# A minibinder against a CDI immunity protein

The starting design is a 71-residue minibinder that lays its second helix across a patch of strands and loops on the target, a CDI immunity protein domain-containing protein from Pseudomonadota. Every structure and effect on binding described here is computed, not measured.

Target: MNEYLFENINYENDDEWVLKDFFNSLHLQGKLLYGVDNIIKRCGFVINETYCHYPDLQDIDPEFHFEGIMFGVWEGEKIVPEAIGFKYTKLACEKYLKLHPEDSNKVNEFLEKILS

Starting design: MTRAELEAELRELQESFARFLANTEERVLREAAEAGRPDEPRMPPQDENRFIVMVAIYERRIRQVEVALAQ

Predicted structure:
Amino acid sequence: MNEYLFENINYENDDEWVLKDFFNSLHLQGKLLYGVDNIIKRCGFVINETYCHYPDLQDIDPEFHFEGIMFGVWEGEKIVPEAIGFKYTKLACEKYLKLHPEDSNKVNEFLEKILS
Amino acid sequence: MTRAELEAELRELQESFARFLANTEERVLREAAEAGRPDEPRMPPQDENRFIVMVAIYERRIRQVEVALAQ
Repeated sequence: MNEYLFENINYENDDEWVLKDFFNSLHLQGKLLYGVDNIIKRCGFVINETYCHYPDLQDIDPEFHFEGIMFGVWEGEKIVPEAIGFKYTKLACEKYLKLHPEDSNKVNEFLEKILS
Repeated sequence: MTRAELEAELRELQESFARFLANTEERVLREAAEAGRPDEPRMPPQDENRFIVMVAIYERRIRQVEVALAQ
């Protein structure tokens, strides 16, 4: 069974490798759909060493003071514009659907929310 | 990074984590009092999720510095 959504990641030259590893990690842990649901809702979450964090400029803690979406894996962390975060969420959903056609109703529901 | 720089970063992360925990506790107590339940402090579910994420981020950053110091 192919366990990777994103293959052949060029860690040296791909500025968005953290996002690819993030979604691969969620898929390997059986949490891809859980993660996508939270991203759409703009709710942060953590699964072991894999996390997604959203800004809140009104929070006193400076760790909430940024723009975009923060994605983290053990090996790296990256803040990207929302458009880039949702672009890779959409790509992850599309790749997931090819591997798990039995989840098509839920994945298509997510894809409609991402595109709206 | 030098060992001295890593040790300073570790201390700063630990202090920031402690401040985050203290600020969170103060906010929970204040909100309980404002809601008329000063003896029942609790974190709303949406705040609990954010708290869990922030703890994970601080713990990851601290652990990464600790791994670097062990090399």

In the middle of helix 2, binder V53, M54, A56 and I57 cover a surface that includes target F45, V46, Y51, H53 and F64. Binder R50 and R61 form salt bridges with acidic target residues, N49 hydrogen bonds to the target backbone, and R60, R63 and Q64 gather around target W74. From helix 1, F20 rests against target D61. Each variant is made from, and compared with, the best design so far, called the working design.

1. R60I replaces a helix 2 arginine that lies against target Y51 and W74 and hydrogen bonds to Y51 and the backbone of V73, W74 and G76. What R60I does to predicted binding is strengthen it. The isoleucine sits against target E49, Y51 and W74, while binder V53 gains contact with target V46 and binder V67 with target W74. A compact nonpolar side chain seems to suit this aromatic patch well enough to outweigh the lost hydrogen bonds. R60I enters the working design.

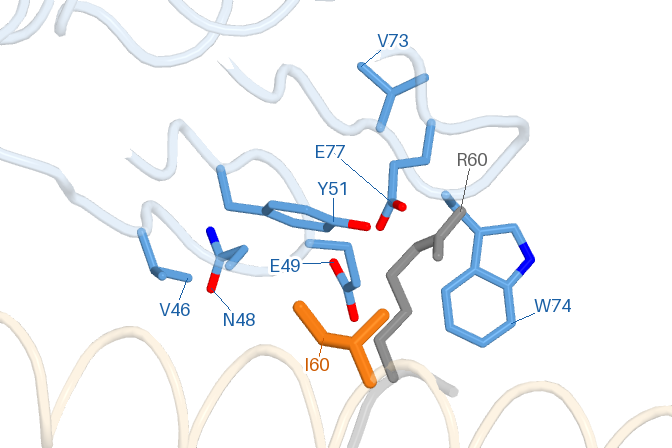
R60I, with the old side chain in gray, the new one in orange, and target residues including E49, Y51 and W74 in blue. Here and below, any dashes link polar atoms that lie close in one sampled model; the discussion ignores those that don't recur across predictions.

2. R50G removes a helix 2 side chain that forms a salt bridge with target D56 and touches target F64. After R50G, the binder is predicted to bind far more loosely. It has no reliable placement on the target. Glycine leaves nothing to make side-chain contacts with and tends to destabilize helices, either of which could be responsible. The working design is unchanged.

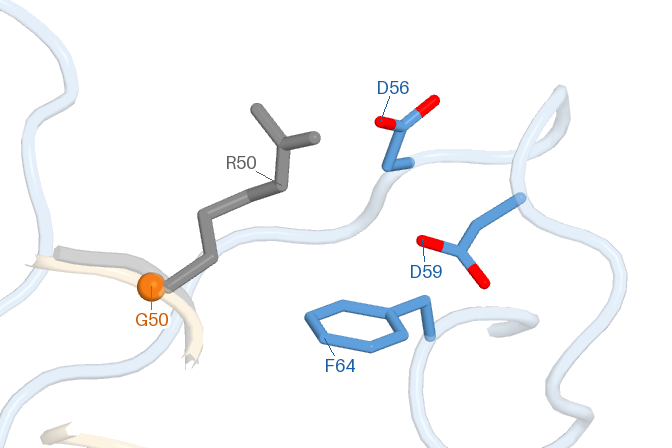
R50G laid onto the earlier design's pose, beside target D56, D59 and F64.

3. V53I enlarges a helix 2 valine nestled against target G44, F45, V46 and H53. Were the binder to take on V53I, the expected result would be a loss of binding. The isoleucine keeps target G44, F45 and V46 but loses H53. Binder N49 also loses its hydrogen bond to target G44, and binder I60 leaves target W74, suggesting that in this design the added bulk nudges the helix. Valine stays.

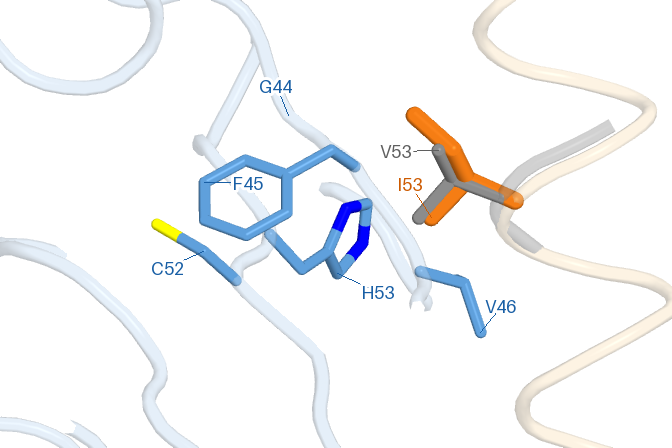
V53I among target G44, F45, V46 and H53.

4. R50Y puts an aromatic ring in place of the arginine that meets target D56 and F64. What R50Y does to modelled binding is weaken it greatly. The complex is too uncertain to read contacts from, but a bulky, rigid ring may fit poorly beside this acidic loop. The substitution is dropped.

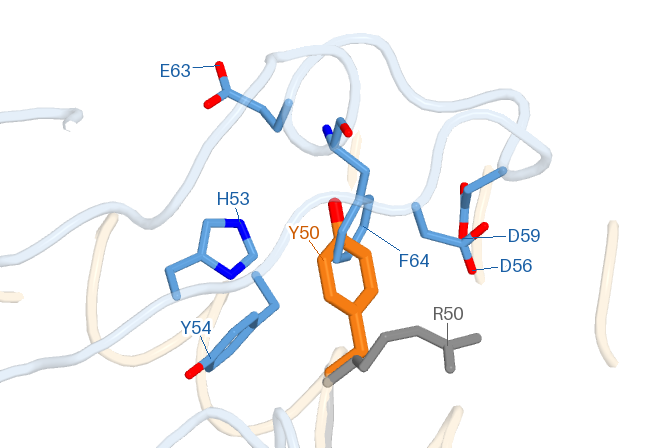
R50Y overlaid on the earlier design's pose, near target H53, D56 and F64.

5. S16A takes the hydroxyl off a helix 1 serine that only grazes target E63. After S16A, the binder is expected to bind about as before. The alanine makes no consistent contact with the target, and the serine probably contributes little. The working design keeps S16.

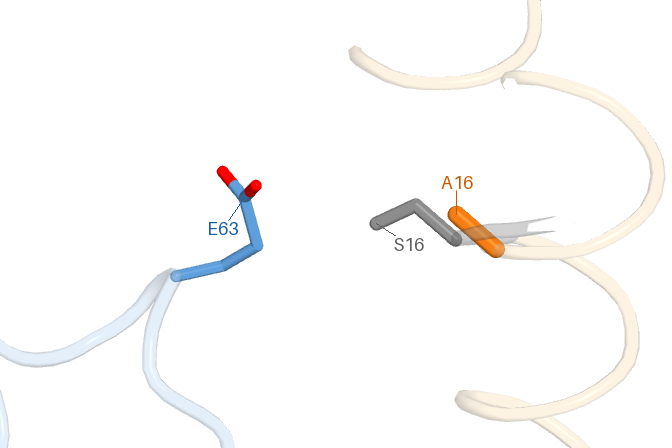
S16A with target E63.

6. F20N exchanges the helix 1 phenylalanine, which leans on target D61 and F64, for a small amide. With F20N, the predicted result is a large improvement in binding. The asparagine hydrogen bonds to target D59 and touches target I60. Binder R27 and R50 gain hydrogen bonds to the target backbone at Q58 and P55 respectively, and binder I57 reaches target F64. Meanwhile R50 gives up its salt bridge with target D56 and its contact with F64, and binder M54 leaves target H53. A neutral hydrogen bond donor plausibly suits this acidic loop better than a phenyl ring does. F20N is carried forward.

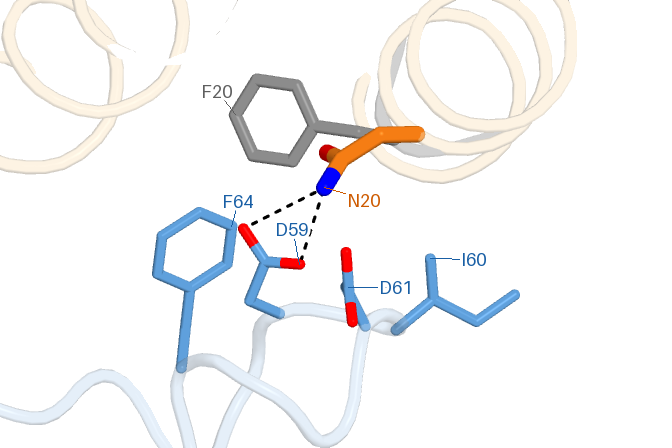
F20N beside target D59, I60, D61 and F64.

7. I57H changes a helix 2 isoleucine surrounded by target Y51, H53 and F64. The computed effect of I57H is to weaken binding sharply. The histidine touches target Y51 and M70 and hydrogen bonds to E77, but no longer meets H53 or F64. Helix 1 changes partners too: binder N20 moves from target D59 and I60 to D61, binder R27 loses its backbone hydrogen bond, and binder S16 and R19 pick up target E63 and D61 respectively. The new polar contacts apparently cannot replace nonpolar packing among the rings. I57 stays.

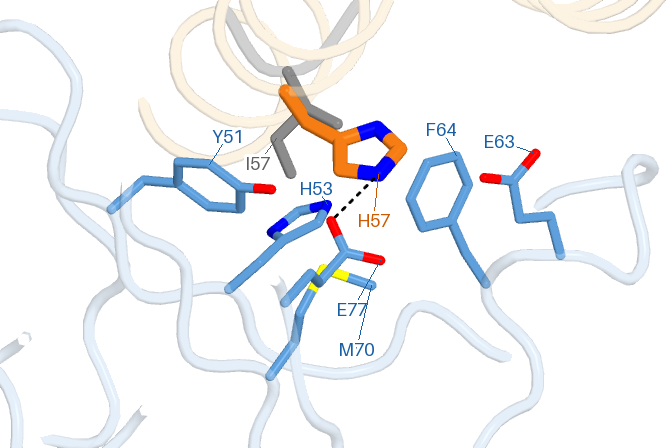
I57H among target Y51, H53, F64, M70 and E77.

8. R19W replaces a helix 1 arginine that just brushes target I60. After R19W, the binder is predicted to hold much more loosely. The tryptophan rests on target P62, and binder R50 recovers its earlier contacts with target D56 and F64. However, binder N20 loses its bond to target D59, and both N20 and binder N23 come away from target I60. The large ring may displace helix 1 from the loop. R19 is retained.

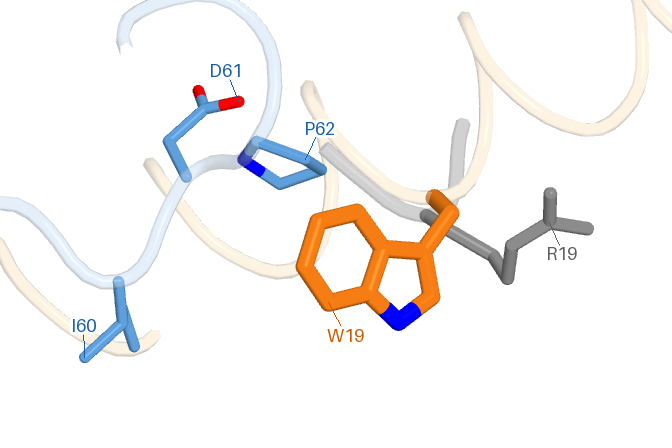
R19W near target I60, D61 and P62.

9. Q64L alters a glutamine late in helix 2 that lies against target W74 and hydrogen bonds to its backbone. Were the binder to take on Q64L, the predicted result would be a large loss of binding. No dependable arrangement of the complex emerges. Leucine cannot make the backbone hydrogen bond, which may anchor this end of the helix. The variant is set aside.

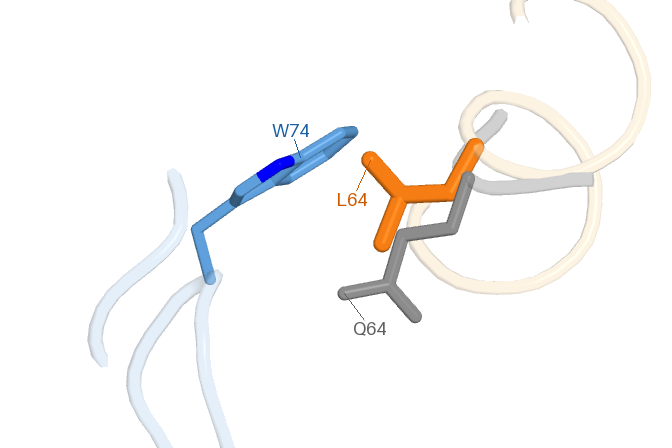
Q64L superimposed on the earlier design's pose, with target W74.

10. R27I replaces a helix 1 arginine that touches target Q58 and hydrogen bonds to its backbone. What R27I does to predicted binding is weaken it severely. The binder's position becomes uncertain. Isoleucine has neither arginine's reach nor its hydrogen bond donors, so helix 1 probably loses a hold on the loop. R27 stays.

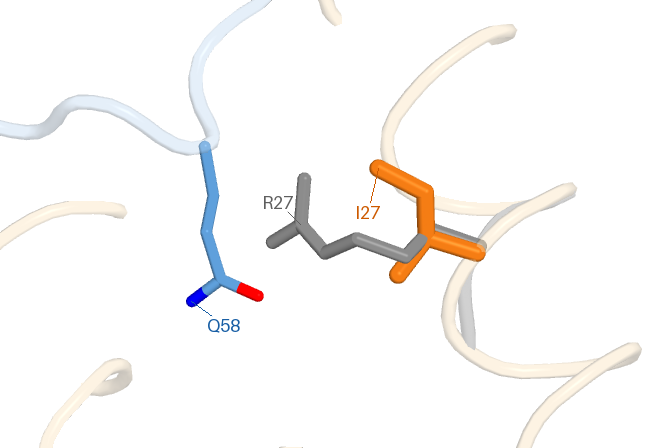
R27I laid onto the earlier design's pose, beside target Q58.

11. R27L substitutes leucine for the same arginine at target Q58. After R27L, the binder is expected to bind far more weakly, again without a clear placement. Leucine is more comfortable in a helix than isoleucine, so the shared outcome points to the loss of arginine's length, charge or hydrogen bonding. The working design is unchanged.

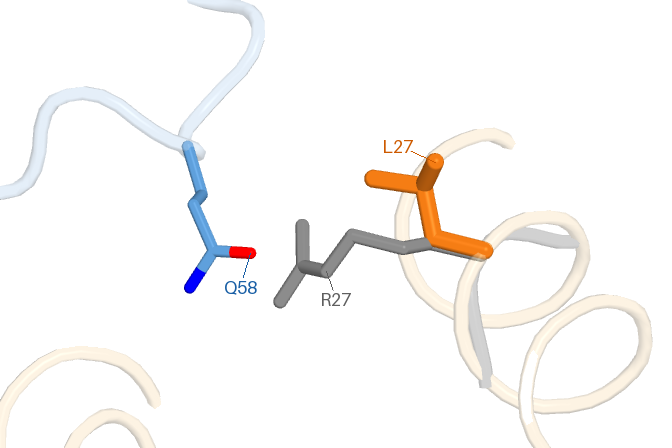
R27L overlaid on the earlier design's pose, beside target Q58.

12. N49Y changes the helix 2 asparagine that hydrogen bonds to the backbone of target G44. Were the binder to adopt N49Y, the computed result would be a steep loss of binding. The tyrosine touches target C43 in place of that bond. Farther off, binder N20 leaves target I60 and binder R27 loses its bond to target Q58. A large ring so close to the target backbone may tilt the binder. N49 is kept.

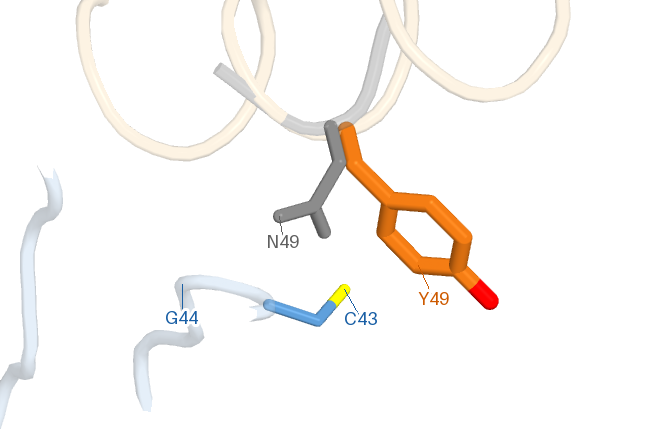
N49Y with target C43 and G44.

13. R61H replaces the helix 2 arginine that forms salt bridges with target E63 and E77. What R61H does to modelled binding is weaken it by a wide margin. The binder sits differently, with the histidine against target C43 and hydrogen bonded to the backbone of target G44. Shorter and mostly uncharged, histidine probably cannot bridge the glutamates, an interaction that may help set the binder's orientation. R61 stays.

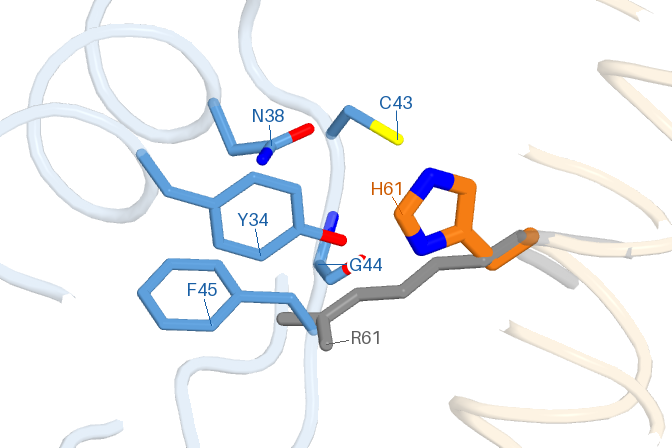
R61H with the old binder laid onto the new pose, near target C43, G44 and F45.

14. N20E puts a carboxylate where the helix 1 asparagine bonds to target D59 and touches target I60. After N20E, the binder is predicted to bind much less tightly. No trustworthy docking results, but repulsion from target D59 and D61 is a likely cause. The working design keeps N20.

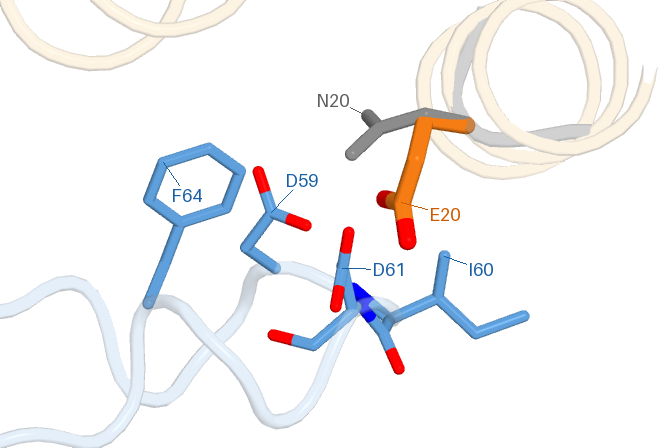
N20E superimposed on the earlier design's pose, beside target D59, I60 and D61.

15. R50N shortens the helix 2 arginine, which now lies against target H53 and D56 and hydrogen bonds to the backbone of target P55. With R50N, the predicted result is an improvement in binding. The asparagine still touches target H53 and D56 but lacks the backbone bond, so the contacts do not explain the gain. A modest polar side chain may fill the space better than glycine, tyrosine or arginine, although glycine and tyrosine were tested before F20N, when R50 still had its salt bridge. R50N joins the working design.

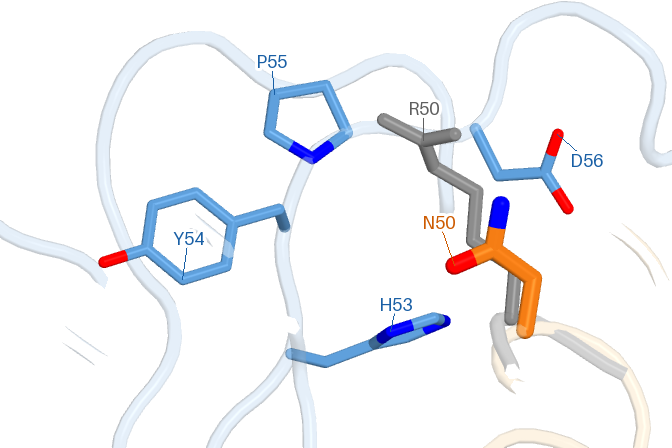
R50N beside target H53, P55 and D56.

16. I57A trims the helix 2 isoleucine that sits among target Y51, H53 and F64. What I57A does to computed binding is weaken it drastically. The binder cannot be placed with any certainty, and a methyl group is presumably too small to fill the space between those rings. I57 is retained.

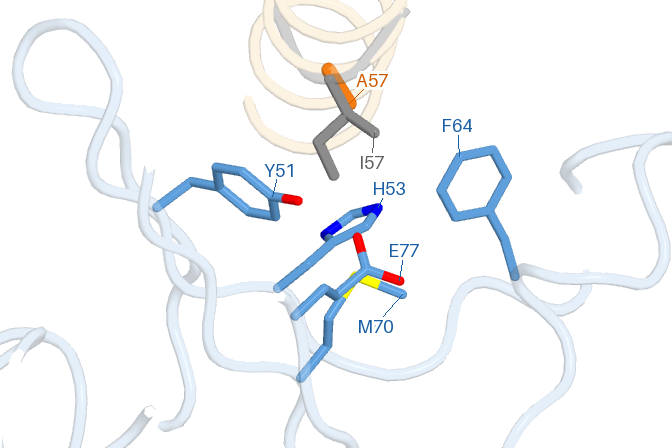
I57A laid onto the earlier design's pose, among target Y51, H53 and F64.

17. V53I comes up on a working design that now includes F20N and R50N, where the valine touches target G44, F45 and H53. After V53I, the binder is expected to bind much as before. The isoleucine meets the same residues, with none of the losses seen in variant 3, so room for the extra carbon seems to depend on the rest of the interface. Valine stays.

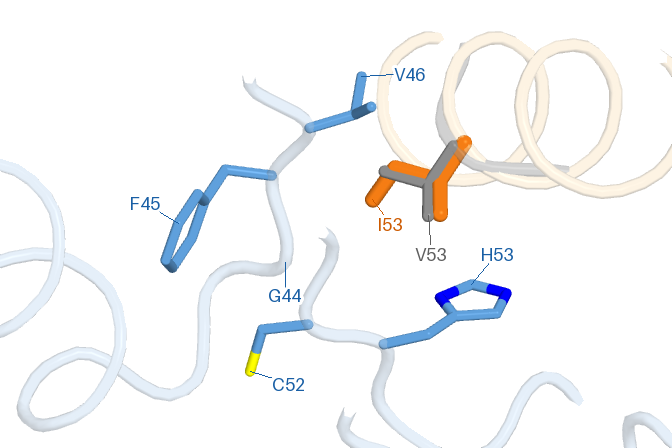
V53I beside target G44, F45 and H53.

18. N49D turns the helix 2 amide that bonds to the backbone of target G44 into an acid. Were the binder to take on N49D, the predicted result would be a major loss of binding. The complex has no well-defined arrangement. Aspartate is about the size of asparagine, which suggests that the cause is its negative charge or its inability to donate a hydrogen bond. The substitution is dropped.

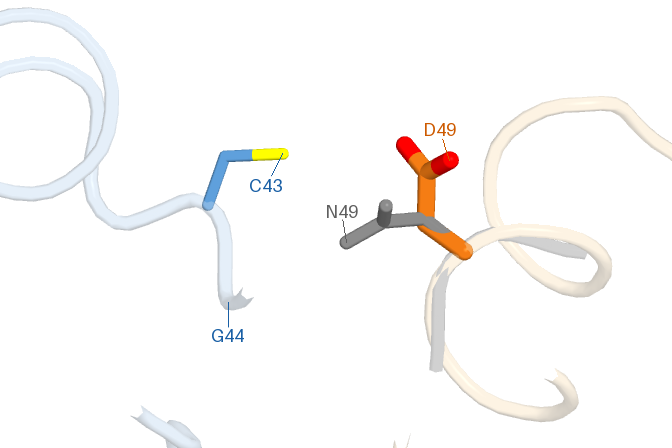
N49D overlaid on the earlier design's pose, with target C43 and G44.

19. Y58K replaces a helix 2 tyrosine that hydrogen bonds to target D61 and leans on target F64. What Y58K does to predicted binding is leave it about as is. The lysine still touches F64 and forms salt bridges with target D61 and E63, while binder N20 gains a hydrogen bond to target D61. These additions may simply balance the lost ring and hydroxyl. Y58 is kept.

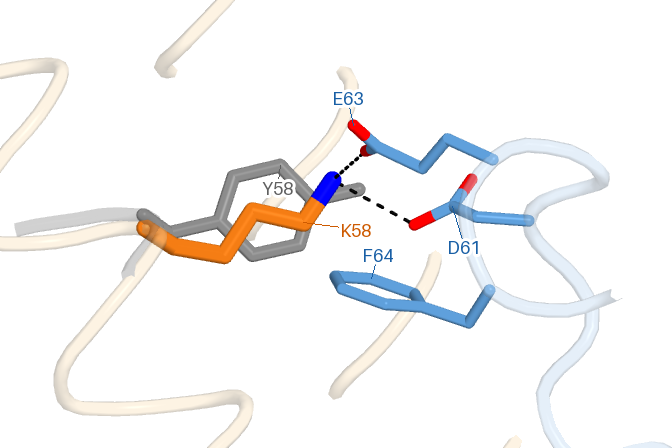
Y58K near target D61, E63 and F64.

The best design overall is R60I+F20N+R50N. It is predicted to bind far better than the starting design, and its interface is modelled with confidence.

Final design: MTRAELEAELRELQESFARNLANTEERVLREAAEAGRPDEPRMPPQDENNFIVMVAIYEIRIRQVEVALAQ

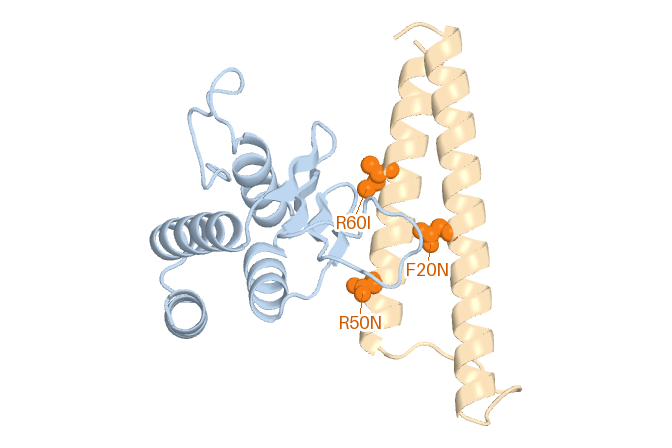
The whole final complex, with the target in pale blue, the binder in pale orange, and the side chains of R60I+F20N+R50N as orange spheres.

## What this target wants from a binder

The predictions favor aliphatic side chains along helix 2, facing the target's aromatic surface. Binder position 57 does best with isoleucine against target Y51, H53 and F64, with both alanine and histidine far behind. Position 60 prefers isoleucine to arginine beside target Y51 and W74. At position 53 valine is enough, and isoleucine is at best neutral.

Around that core, they favor polar side chains that can donate hydrogen bonds. Binder N49 and Q64 hold the target backbone at G44 and W74, and binder R61 pairs with target E63 and E77. Along the target's acidic loop, the preferred binder residues are asparagine at positions 20 and 50 and arginine at 27. There is some freedom at binder positions 16 and 58, which tolerate alanine and lysine respectively.

The predictions disfavor acids at binder positions 20 and 49, bulky aromatics at 19, 20, 49 and 50, glycine at 50, histidine at 61, and aliphatic replacements at 27 and 64. Extra hydrogen bonds or salt bridges do not by themselves improve predicted binding, and how well a side chain fits its site appears to matter more.